# Reshaping a helical minibinder against an Alveolata proteasome alpha subunit

A loop tyrosine, with a tryptophan right beside it, was the landmark of this site on an alpha-type proteasome subunit from Alveolata. The binder was a helical miniprotein of 85 residues.

Target sequence: MAGTGSGYDLSVSTFSPDGRVFQVEYAGKAVDNSGLCMAVVCQDGILFAVEKPKPSPLLLPTCLRRIAAVTETIGIAVAGLAADGRQIVTRARQEAEEYKKTFGVEISGGVLAERIGLFMHAYSLYWSVRPFGASVLIGAVQQERSEPGAPLQFKSELYCVETSGCCSKYRATALGKGRPSAKTELEKLNLETLTTKEALEALTKIFLVVDDEGSKEGKVEVEVGLIGKDSCGVFKMLPSEEVRAAVKRAREALDEMDED

Starting binder: GESKAERRRRQFERELHREHREFLRENPEYAEDFEFLEENRDSKDPEIRAKFREALAKARRGLDIKIEAFLKDMFLKLAEEDARE

Structure prediction before any mutation:
């Protein structure tokens, strides 16, 4: 990529002993300027949804994805600089693998989120290393019974790890461009009863509602990842045709409201 | 009261800063690189800026190795702490 020549911003504020504060602010802006990214905990799992610029038709569909599996039951969505996001995903997979090797059990979403947060935090402390210009949403789904003989239930957790490494737990949240409006729309959902099927319809509508003046129409593609009942508790990306159909239904529903 | 997460983050920072100081003491060539980077961060001379990029890349590689070793040890300690609780 023909970037800045040096591939790094060498401004004075970036290299002061206390320049960590400025670099973290700059990293946060990289996240805020990236495509909208949402995730929601539902009664039967977790749904992730992101938008990205439409890829070249020559590129394989699995390239440039913003949602990935960390383990079969843990997914991660990235907002911000794509290269930094790939590094974080790679690190998450390594941590999960090492954890399983060391302890013989799968890492929990909470422990993973904490480790990723501390990893990112370490790289925010010194000006000779730069903070990651990406944030992530980590969703983990466990199947469990409250007592022997009770129905199998999905215990789902969602964490957001900010560029500073600060880790917070959410029922639903958004990152990227349009996140304040997206969060407002997410707050309207009845998360106590919401299924992942209903979340697909809701989140595709949110992408359209927060798209100022339709400026993204035809220029972006939506990707959706799922861990839940409909995926047998395993992380899966929804087929592109299903996602496009959901976006079309959302557009038609919004157009009907405008005509009334 | 300080939360467990806040206490861990503060402990993590203290230990990482100690490791960073040790790294520089044990590797004087990196300390020279840091000094060069600090003295020349505002230079517009193209030759100095090329050397700056090389020194920065070297400093980052060395520090990355130290940080990674530190993280491995710290995560093991935190897991042991979690098991006791």
């Amino acid at each position: 990529m023909a970037g800045t020549g040096s591939g790094y911003d060498l401004s004075v504020s970036t290299f002061s002993p206390d320049g960590r504060v400025f670099q973290v602010e700059y990293a946060g802006k990289a996240v805020d300027n990236s495509g909208l990214c949402m995730a929601v905990v539902c009664q039967d799992g977790i749904l992730f949804a992101v938008e990205k610029p439409k890829p070249s038709p020559l590129l394989l569909p699995t390239c440039l994805r913003r949602i990935a599996a960390v383990t079969e039951t843990i997914g991660i969505a990235v907002a911000g600089l794509a290269a930094d996001g790939r590094q974080i995903v790679t690190r998450a997979r390594q941590e999960a693998e090492e954890y399983k090797k060391t302890f013989g059990v799968e890492i929990s979403g909470g422990v993973l989120a904490e480790r990723i947060g501390l990893f990112m935090h370490a790289y925010s402390l010194y000006w000779s290393v730069r903070p990651f210009g990406a944030s992530v949403l980590i969703g983990a789904v466990q199947q469990e019974r409250s007592e022997p003989g009770a129905p199998l239930q999905f215990k789902s957790e969602l964490y957001c790890v900010e560029t500073s490494g600060c880790c917070s737990k959410y029922r639903a949240t958004a990152l990227g461009k349009g996140r304040p409006s997206a969060k407002t729309e997410l707050e309207k959902l009845n998360l106590e009863t919401l299924t992942t099927k209903e979340a697909l319809e809701a989140l595709t509508k949110i992408f359209l509602v927060v798209d100022d003046e339709g400026s993204k129409e035809g220029k972006v593609e939506v990707e959706v990842g799922l861990i839940g009942k409909d995926s047998c508790g395993v992380f899966k990306m929804l087929p592109s045709e299903e996602v496009r159909a959901a976006v079309k239904r959302a557009r038609e529903a919004l157009d009907e409201m405008d005509e009334d | 009261g300080e939360s467990k997460a806040e206490r861990r983050r503060r402990q993590f920072e203290r230990e990482l800063h100690r490791e960073h100081r040790e790294f520089l003491r044990e590797n004087p060539e990196y300390a020279e690189d840091f000094e060069f980077l600090e003295e020349n961060r505002d230079s517009k001379d193209p030759e100095i800026r090329a050397k700056f990029r090389e020194a920065l890349a070297k400093a980052r590689r060395g520090l990355d190795i130290k940080i990674e070793a530190f993280l491995k040890d710290m995560f093991l300690k935190l897991a042991e702490e979690d098991a006791r609780e």

All structures and outcomes here were inferred from a prediction model's view of the interface, and none was measured.

That tyrosine, the target's Tyr126, lay just beyond a helix carrying Arg115, Leu118, Phe119, His121, Ala122 and Tyr123. The binder's first and third helices ran along this surface, while its second met the loop at Trp127 and Ser128. Each variant was compared with the parent sequence, meaning the best design up to that point.

## Glutamate 38 to asparagine and arginine 49 to lysine

This pair was predicted to be harmless, and the parent sequence stayed. On the binder's second helix, position 38 only grazed the target's Trp127 with either side chain. Position 49, on the third helix, had no lasting contact before or after. The pose shifted, but these peripheral residues apparently had little to lose.

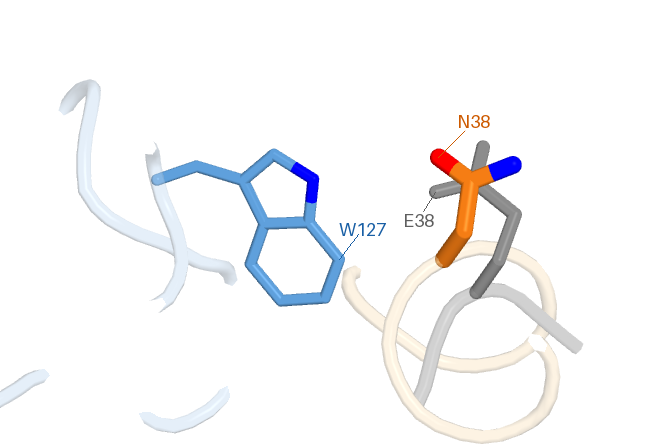
Glutamate 38 to asparagine near Trp127, with the old side chain in gray (old binder laid onto the new pose), the new one in orange and the target in blue. Dashes in these pictures mark polar contacts in a single prediction; the description keeps to bonds found in a majority of the models.

## Histidine 20 to glutamine and phenylalanine 75 to leucine

The variant ranked far lower and was dropped. In the parent sequence, His20 on the first helix had rested against the target's Tyr126, and Phe75 on the third against Glu95, Arg115 and Leu118. Both rings were now gone, and the model found no reliable placement for the binder. This variant alone could not separate the two changes.

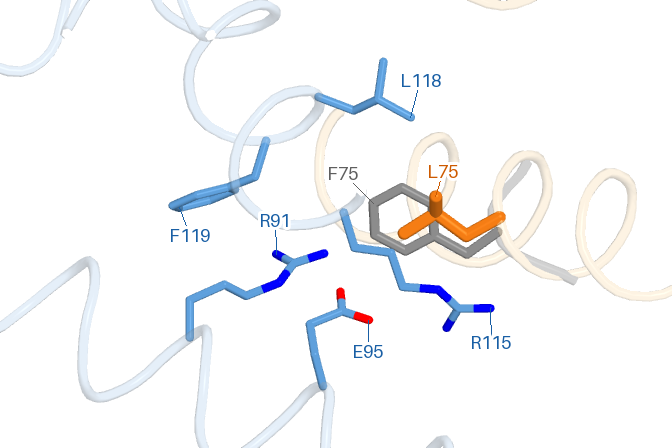
Phenylalanine 75 to leucine, with the target's Arg91, Glu95, Arg115, Leu118 and Phe119.

## Phenylalanine 75 to leucine alone

By itself, this change was predicted to destabilize the complex severely, again leaving no trustworthy pose, and it was discarded. Leucine is hydrophobic too, but probably could not replace a broad, flat ring lying against the target's Leu118 and the carbon stems of Glu95 and Arg115. That was enough to account for the preceding result, leaving the effect of Gln20 unknown.

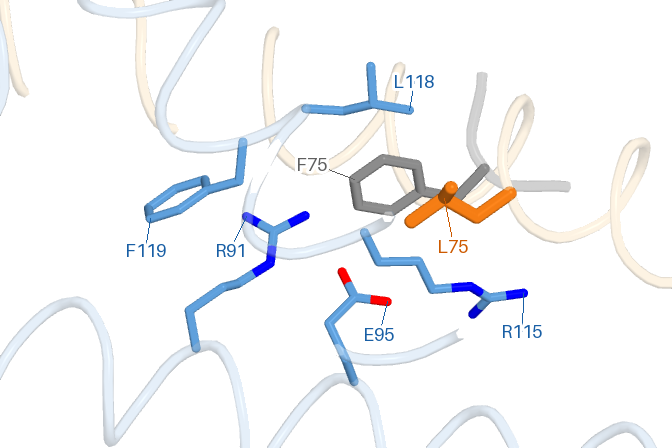
Phenylalanine 75 to leucine as a single change, among the target's Glu95, Arg115 and Leu118.

## Leucine 16 to valine and glutamate 38 to methionine

Together these ranked much worse, so neither was kept. The binder's Leu16, on the first helix, had packed against the target's Ala122 and Tyr126, whereas Glu38 had been marginal. No dependable pose emerged afterward. Valine is shorter and less comfortable in helices, making it the likelier cause, though neither change was tested separately.

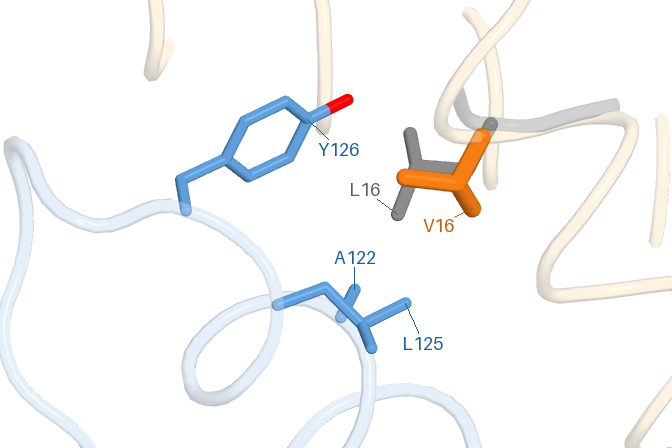
Leucine 16 to valine, beside the target's Ala122, Leu125 and Tyr126.

## Arginine 41 to alanine and phenylalanine 75 to tyrosine

This combination underperformed in silico and was set aside. Shortening the binder's loop residue Arg41 removed its contact with the target's Phe15. In a shifted pose, Tyr75 kept the packing against Glu95, Arg115 and Leu118 and formed a hydrogen bond to the Arg115 backbone. The cost could have come from the lost loop contact, from accommodating a hydroxyl, or both.

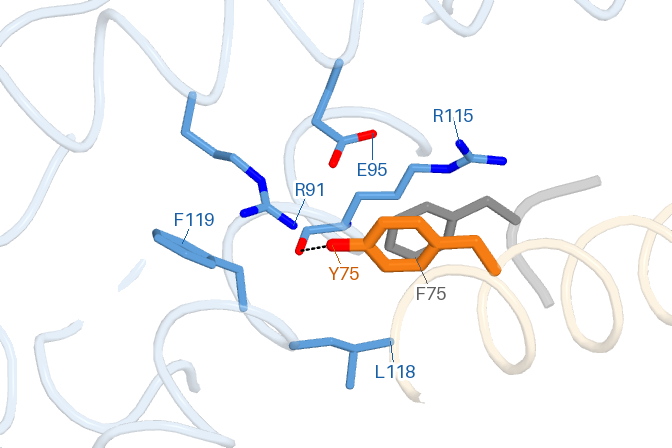
Phenylalanine 75 to tyrosine, surrounded by the target's Arg91, Glu95, Arg115, Leu118 and Phe119.

## Leucine 63 to phenylalanine

This variant ranked higher and became the parent sequence. Leu63, on the third helix, had packed against just the target's Tyr126. Phenylalanine also reached Ala122, Tyr123 and Val129, suggesting that it filled a hydrophobic hollow too large for leucine. As the pose adjusted, the binder's Arg60 gained packing against Tyr123 and a hydrogen bond to the Arg130 backbone, and its Arg41 met Trp127, although its Phe12 left His121.

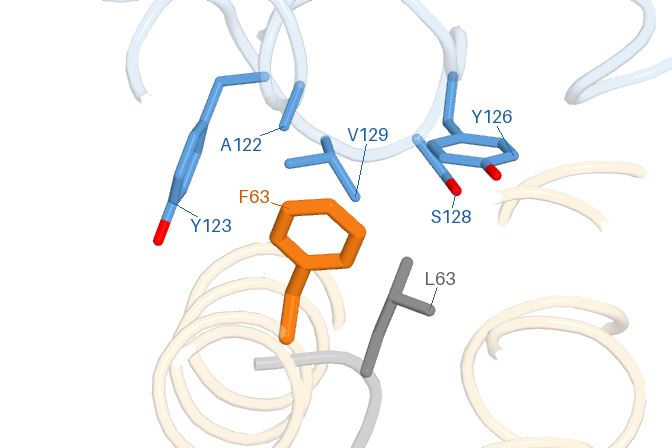
Leucine 63 to phenylalanine, with the target's Ala122, Tyr123, Tyr126, Ser128 and Val129.

## Arginine 8 to histidine

The ranking hardly moved, and arginine was retained. Early in the first helix, Arg8 had formed a salt bridge with the target's Glu114. Histidine packed against the same glutamate and hydrogen-bonded to it, so a polar partner seemed sufficient without a full positive charge.

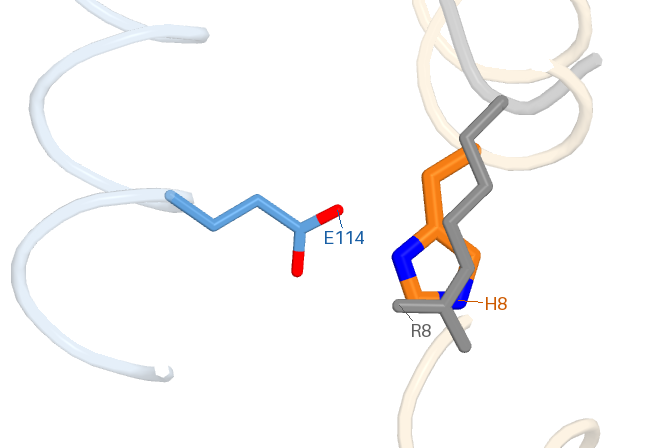
Arginine 8 to histidine, opposite the target's Glu114.

## Histidine 20 to phenylalanine and leucine 56 to lysine

The pair outperformed the parent sequence in silico, and both changes were carried forward. Phe20 lay against the target's Tyr126 as histidine had, offering a less polar ring. On the third helix, Leu56 had packed against Phe15 and Ser128, while lysine only brushed Gln23, Trp127 and Ser128.

The binder settled differently: its Phe12 regained the target's His121 and its Glu38 hydrogen-bonded to Ser128, while its Leu16 lost Tyr126 and its Phe52 lost Phe15. Better ring packing or the new placement may have helped, but neither change could be credited alone.

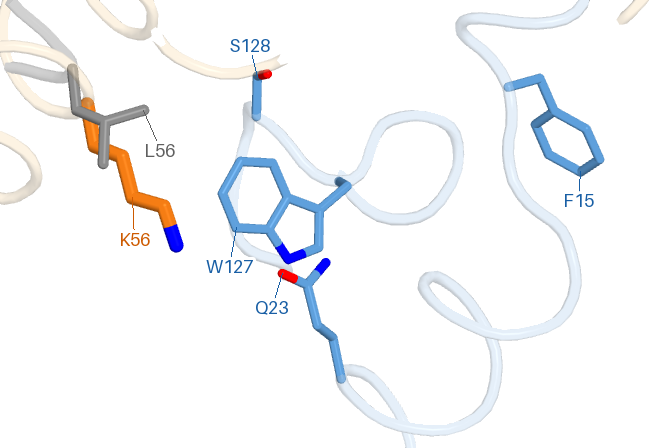
Leucine 56 to lysine, near the target's Phe15, Gln23, Trp127 and Ser128.

## Arginine 21 to glutamate and leucine 24 to phenylalanine

These first-helix changes were predicted to be harmful and were not adopted. Arg21 had skimmed the target's Ser11, and Leu24 had made no persistent contact. Their replacements packed against Met1 and Leu10, respectively, while the binder's Glu38 lost its hydrogen bond to Ser128. The contacts did not clearly explain the decline, though the target's N-terminal stretch may be too mobile to offer much support.

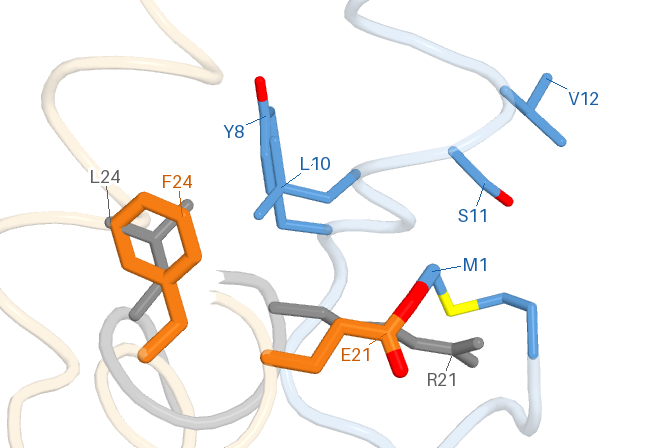
Arginine 21 to glutamate and leucine 24 to phenylalanine, by the target's Met1, Tyr8, Leu10, Ser11 and Val12.

## Phenylalanine 34 to leucine

Leucine ranked about level with phenylalanine, leaving the parent sequence in place. This second-helix position traded contacts with the target's Ser128 and Val129 for one with Tyr8, and the binder's Leu37 and Glu38 also let go of Ser128. Those loop contacts therefore looked replaceable.

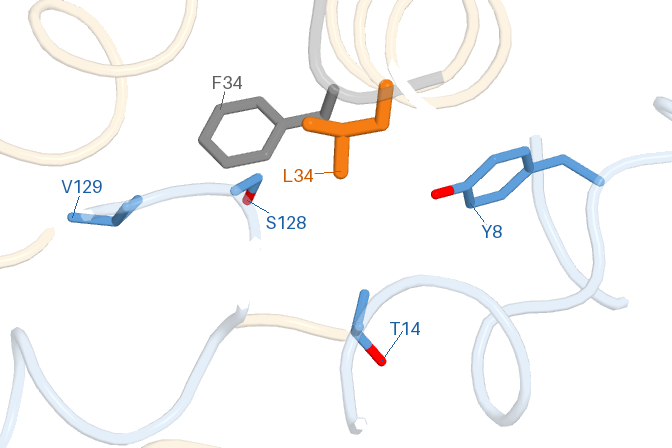
Phenylalanine 34 to leucine, with the target's Tyr8, Thr14, Ser128 and Val129.

## Histidine 17 to aspartate and arginine 60 to phenylalanine

A steep drop in rank followed, and the variant was abandoned. His17, on the first helix, had both packed against and hydrogen-bonded to the target's Tyr126. Arg60 had lain along Tyr123 and bonded to the Arg130 backbone, despite the two arginines' like charges. The pose moved, and neither replacement held a contact. Aspartate lacks histidine's ring and phenylalanine cannot donate arginine's hydrogen bond, so either loss may have mattered.

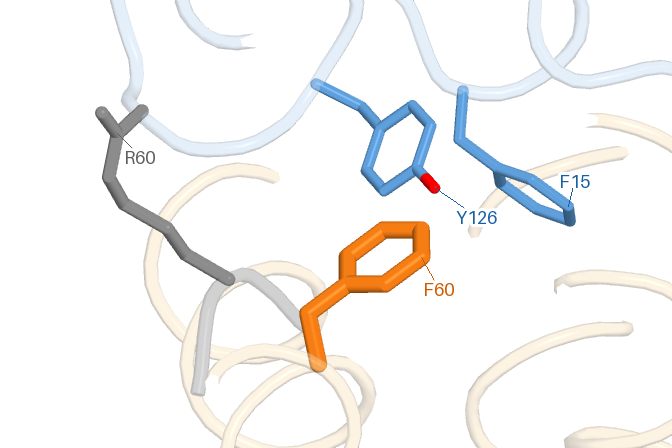
Arginine 60 to phenylalanine, with the target's Phe15 and Tyr126 and the old binder laid onto the new pose.

## Arginine 25 to glutamate

This charge reversal was predicted to be neutral and was not taken forward. Neither side chain at this first-helix position engaged the target consistently, which presumably explained the indifference.

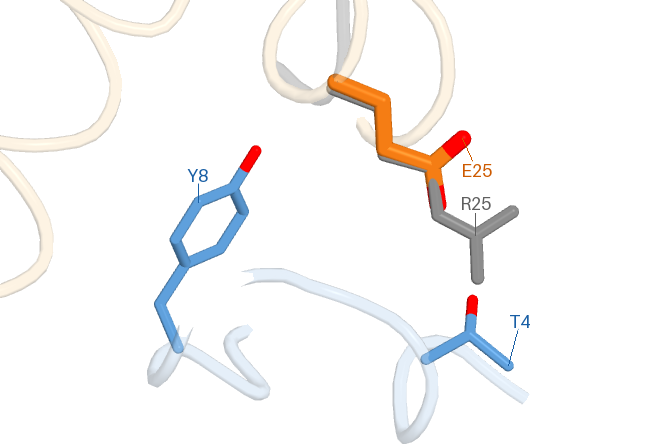
Arginine 25 to glutamate, with the target's Thr4 and Tyr8.

## Glutamate 13 to tyrosine

Tyrosine ranked worse, so glutamate stayed. Glu13, on the first helix, had hydrogen-bonded to the target's His121 and packed against it and Leu125. Tyrosine added packing with Leu118 and Ala122 and bonded to the Leu118 backbone instead. However, the pose shifted, separating the binder's Arg8 from Glu114 and its Arg9 from His121. The rigid ring seemed to gain its contacts at its neighbors' expense.

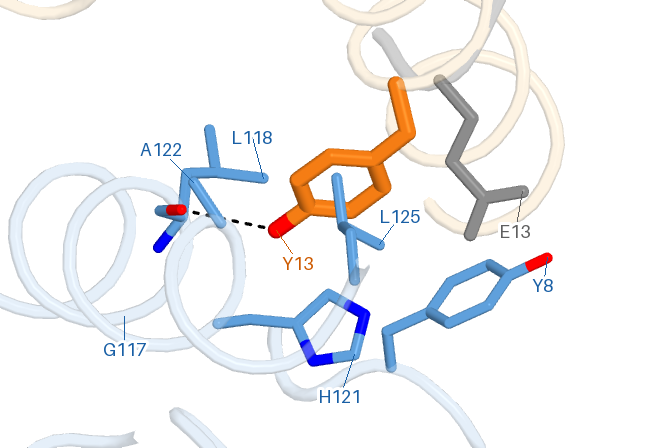
Glutamate 13 to tyrosine, by the target's Leu118, His121, Ala122 and Leu125, with the old binder laid onto the new pose.

## Glutamate 13 to arginine

Arginine ranked much like the parent sequence and did not replace it. It gave up the hydrogen bond to the target's His121 but still packed against His121 and Leu125, and also reached Gly19. The binder's Arg8 and Arg9 kept their partners. Flexibility thus appeared more important here than charge or that particular hydrogen bond.

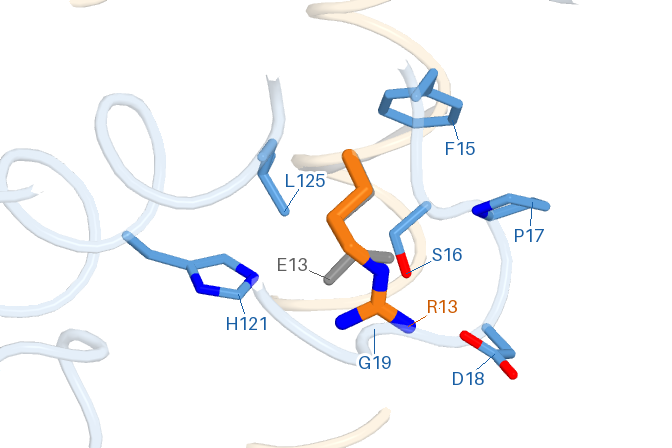
Glutamate 13 to arginine, near the target's Gly19, His121 and Leu125.

## The resulting design and what this target wants

The best design combined leucine 63 to phenylalanine, histidine 20 to phenylalanine and leucine 56 to lysine. It ranked far higher than the starting binder, with a confidently predicted interface.

Final binder: GESKAERRRRQFERELHREFREFLRENPEYAEDFEFLEENRDSKDPEIRAKFREAKAKARRGFDIKIEAFLKDMFLKLAEEDARE

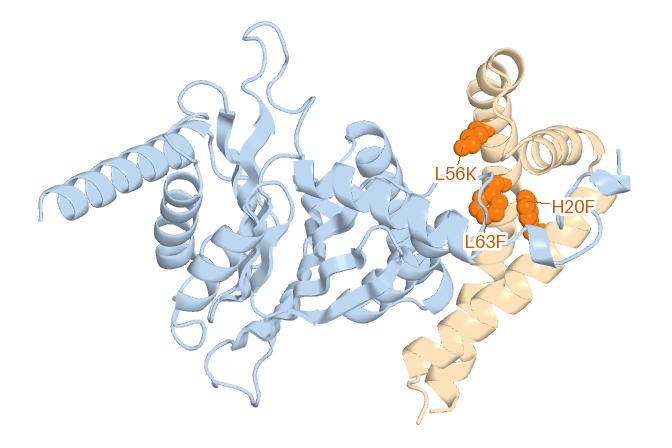
The whole final complex, with the target in pale blue, the binder in pale orange and side chains that differ from the start as orange spheres.

The predictions favored aromatic rings at two binder positions above all: Phe63 among the target's Ala122, Tyr123, Tyr126 and Val129, and Phe75 against Glu95, Arg115 and Leu118. Leucine did less well at both. The binder's Phe12, Leu16, Ile67 and Leu71 supplied further hydrophobic packing along the target helix, though none was tested alone.

Around that core, the favored design placed His17 and Phe20 against the target's Tyr126 and Arg60 at the Arg130 backbone, with Lys56 at the margin. The evidence for these came from paired changes. Binder position 8 accepted arginine or histidine opposite the target's Glu114, and position 13 suited a long, flexible side chain of either charge. Positions 25, 34, 38 and 49 allowed some latitude.

The predictions argued against shrinking Phe75 or forcing a ring into position 13 and, less conclusively, against shortening Leu16, replacing His17 and Arg60 together, or reaching for the target's N-terminus. Extra contacts were best avoided when they displaced the polar pairings already in place.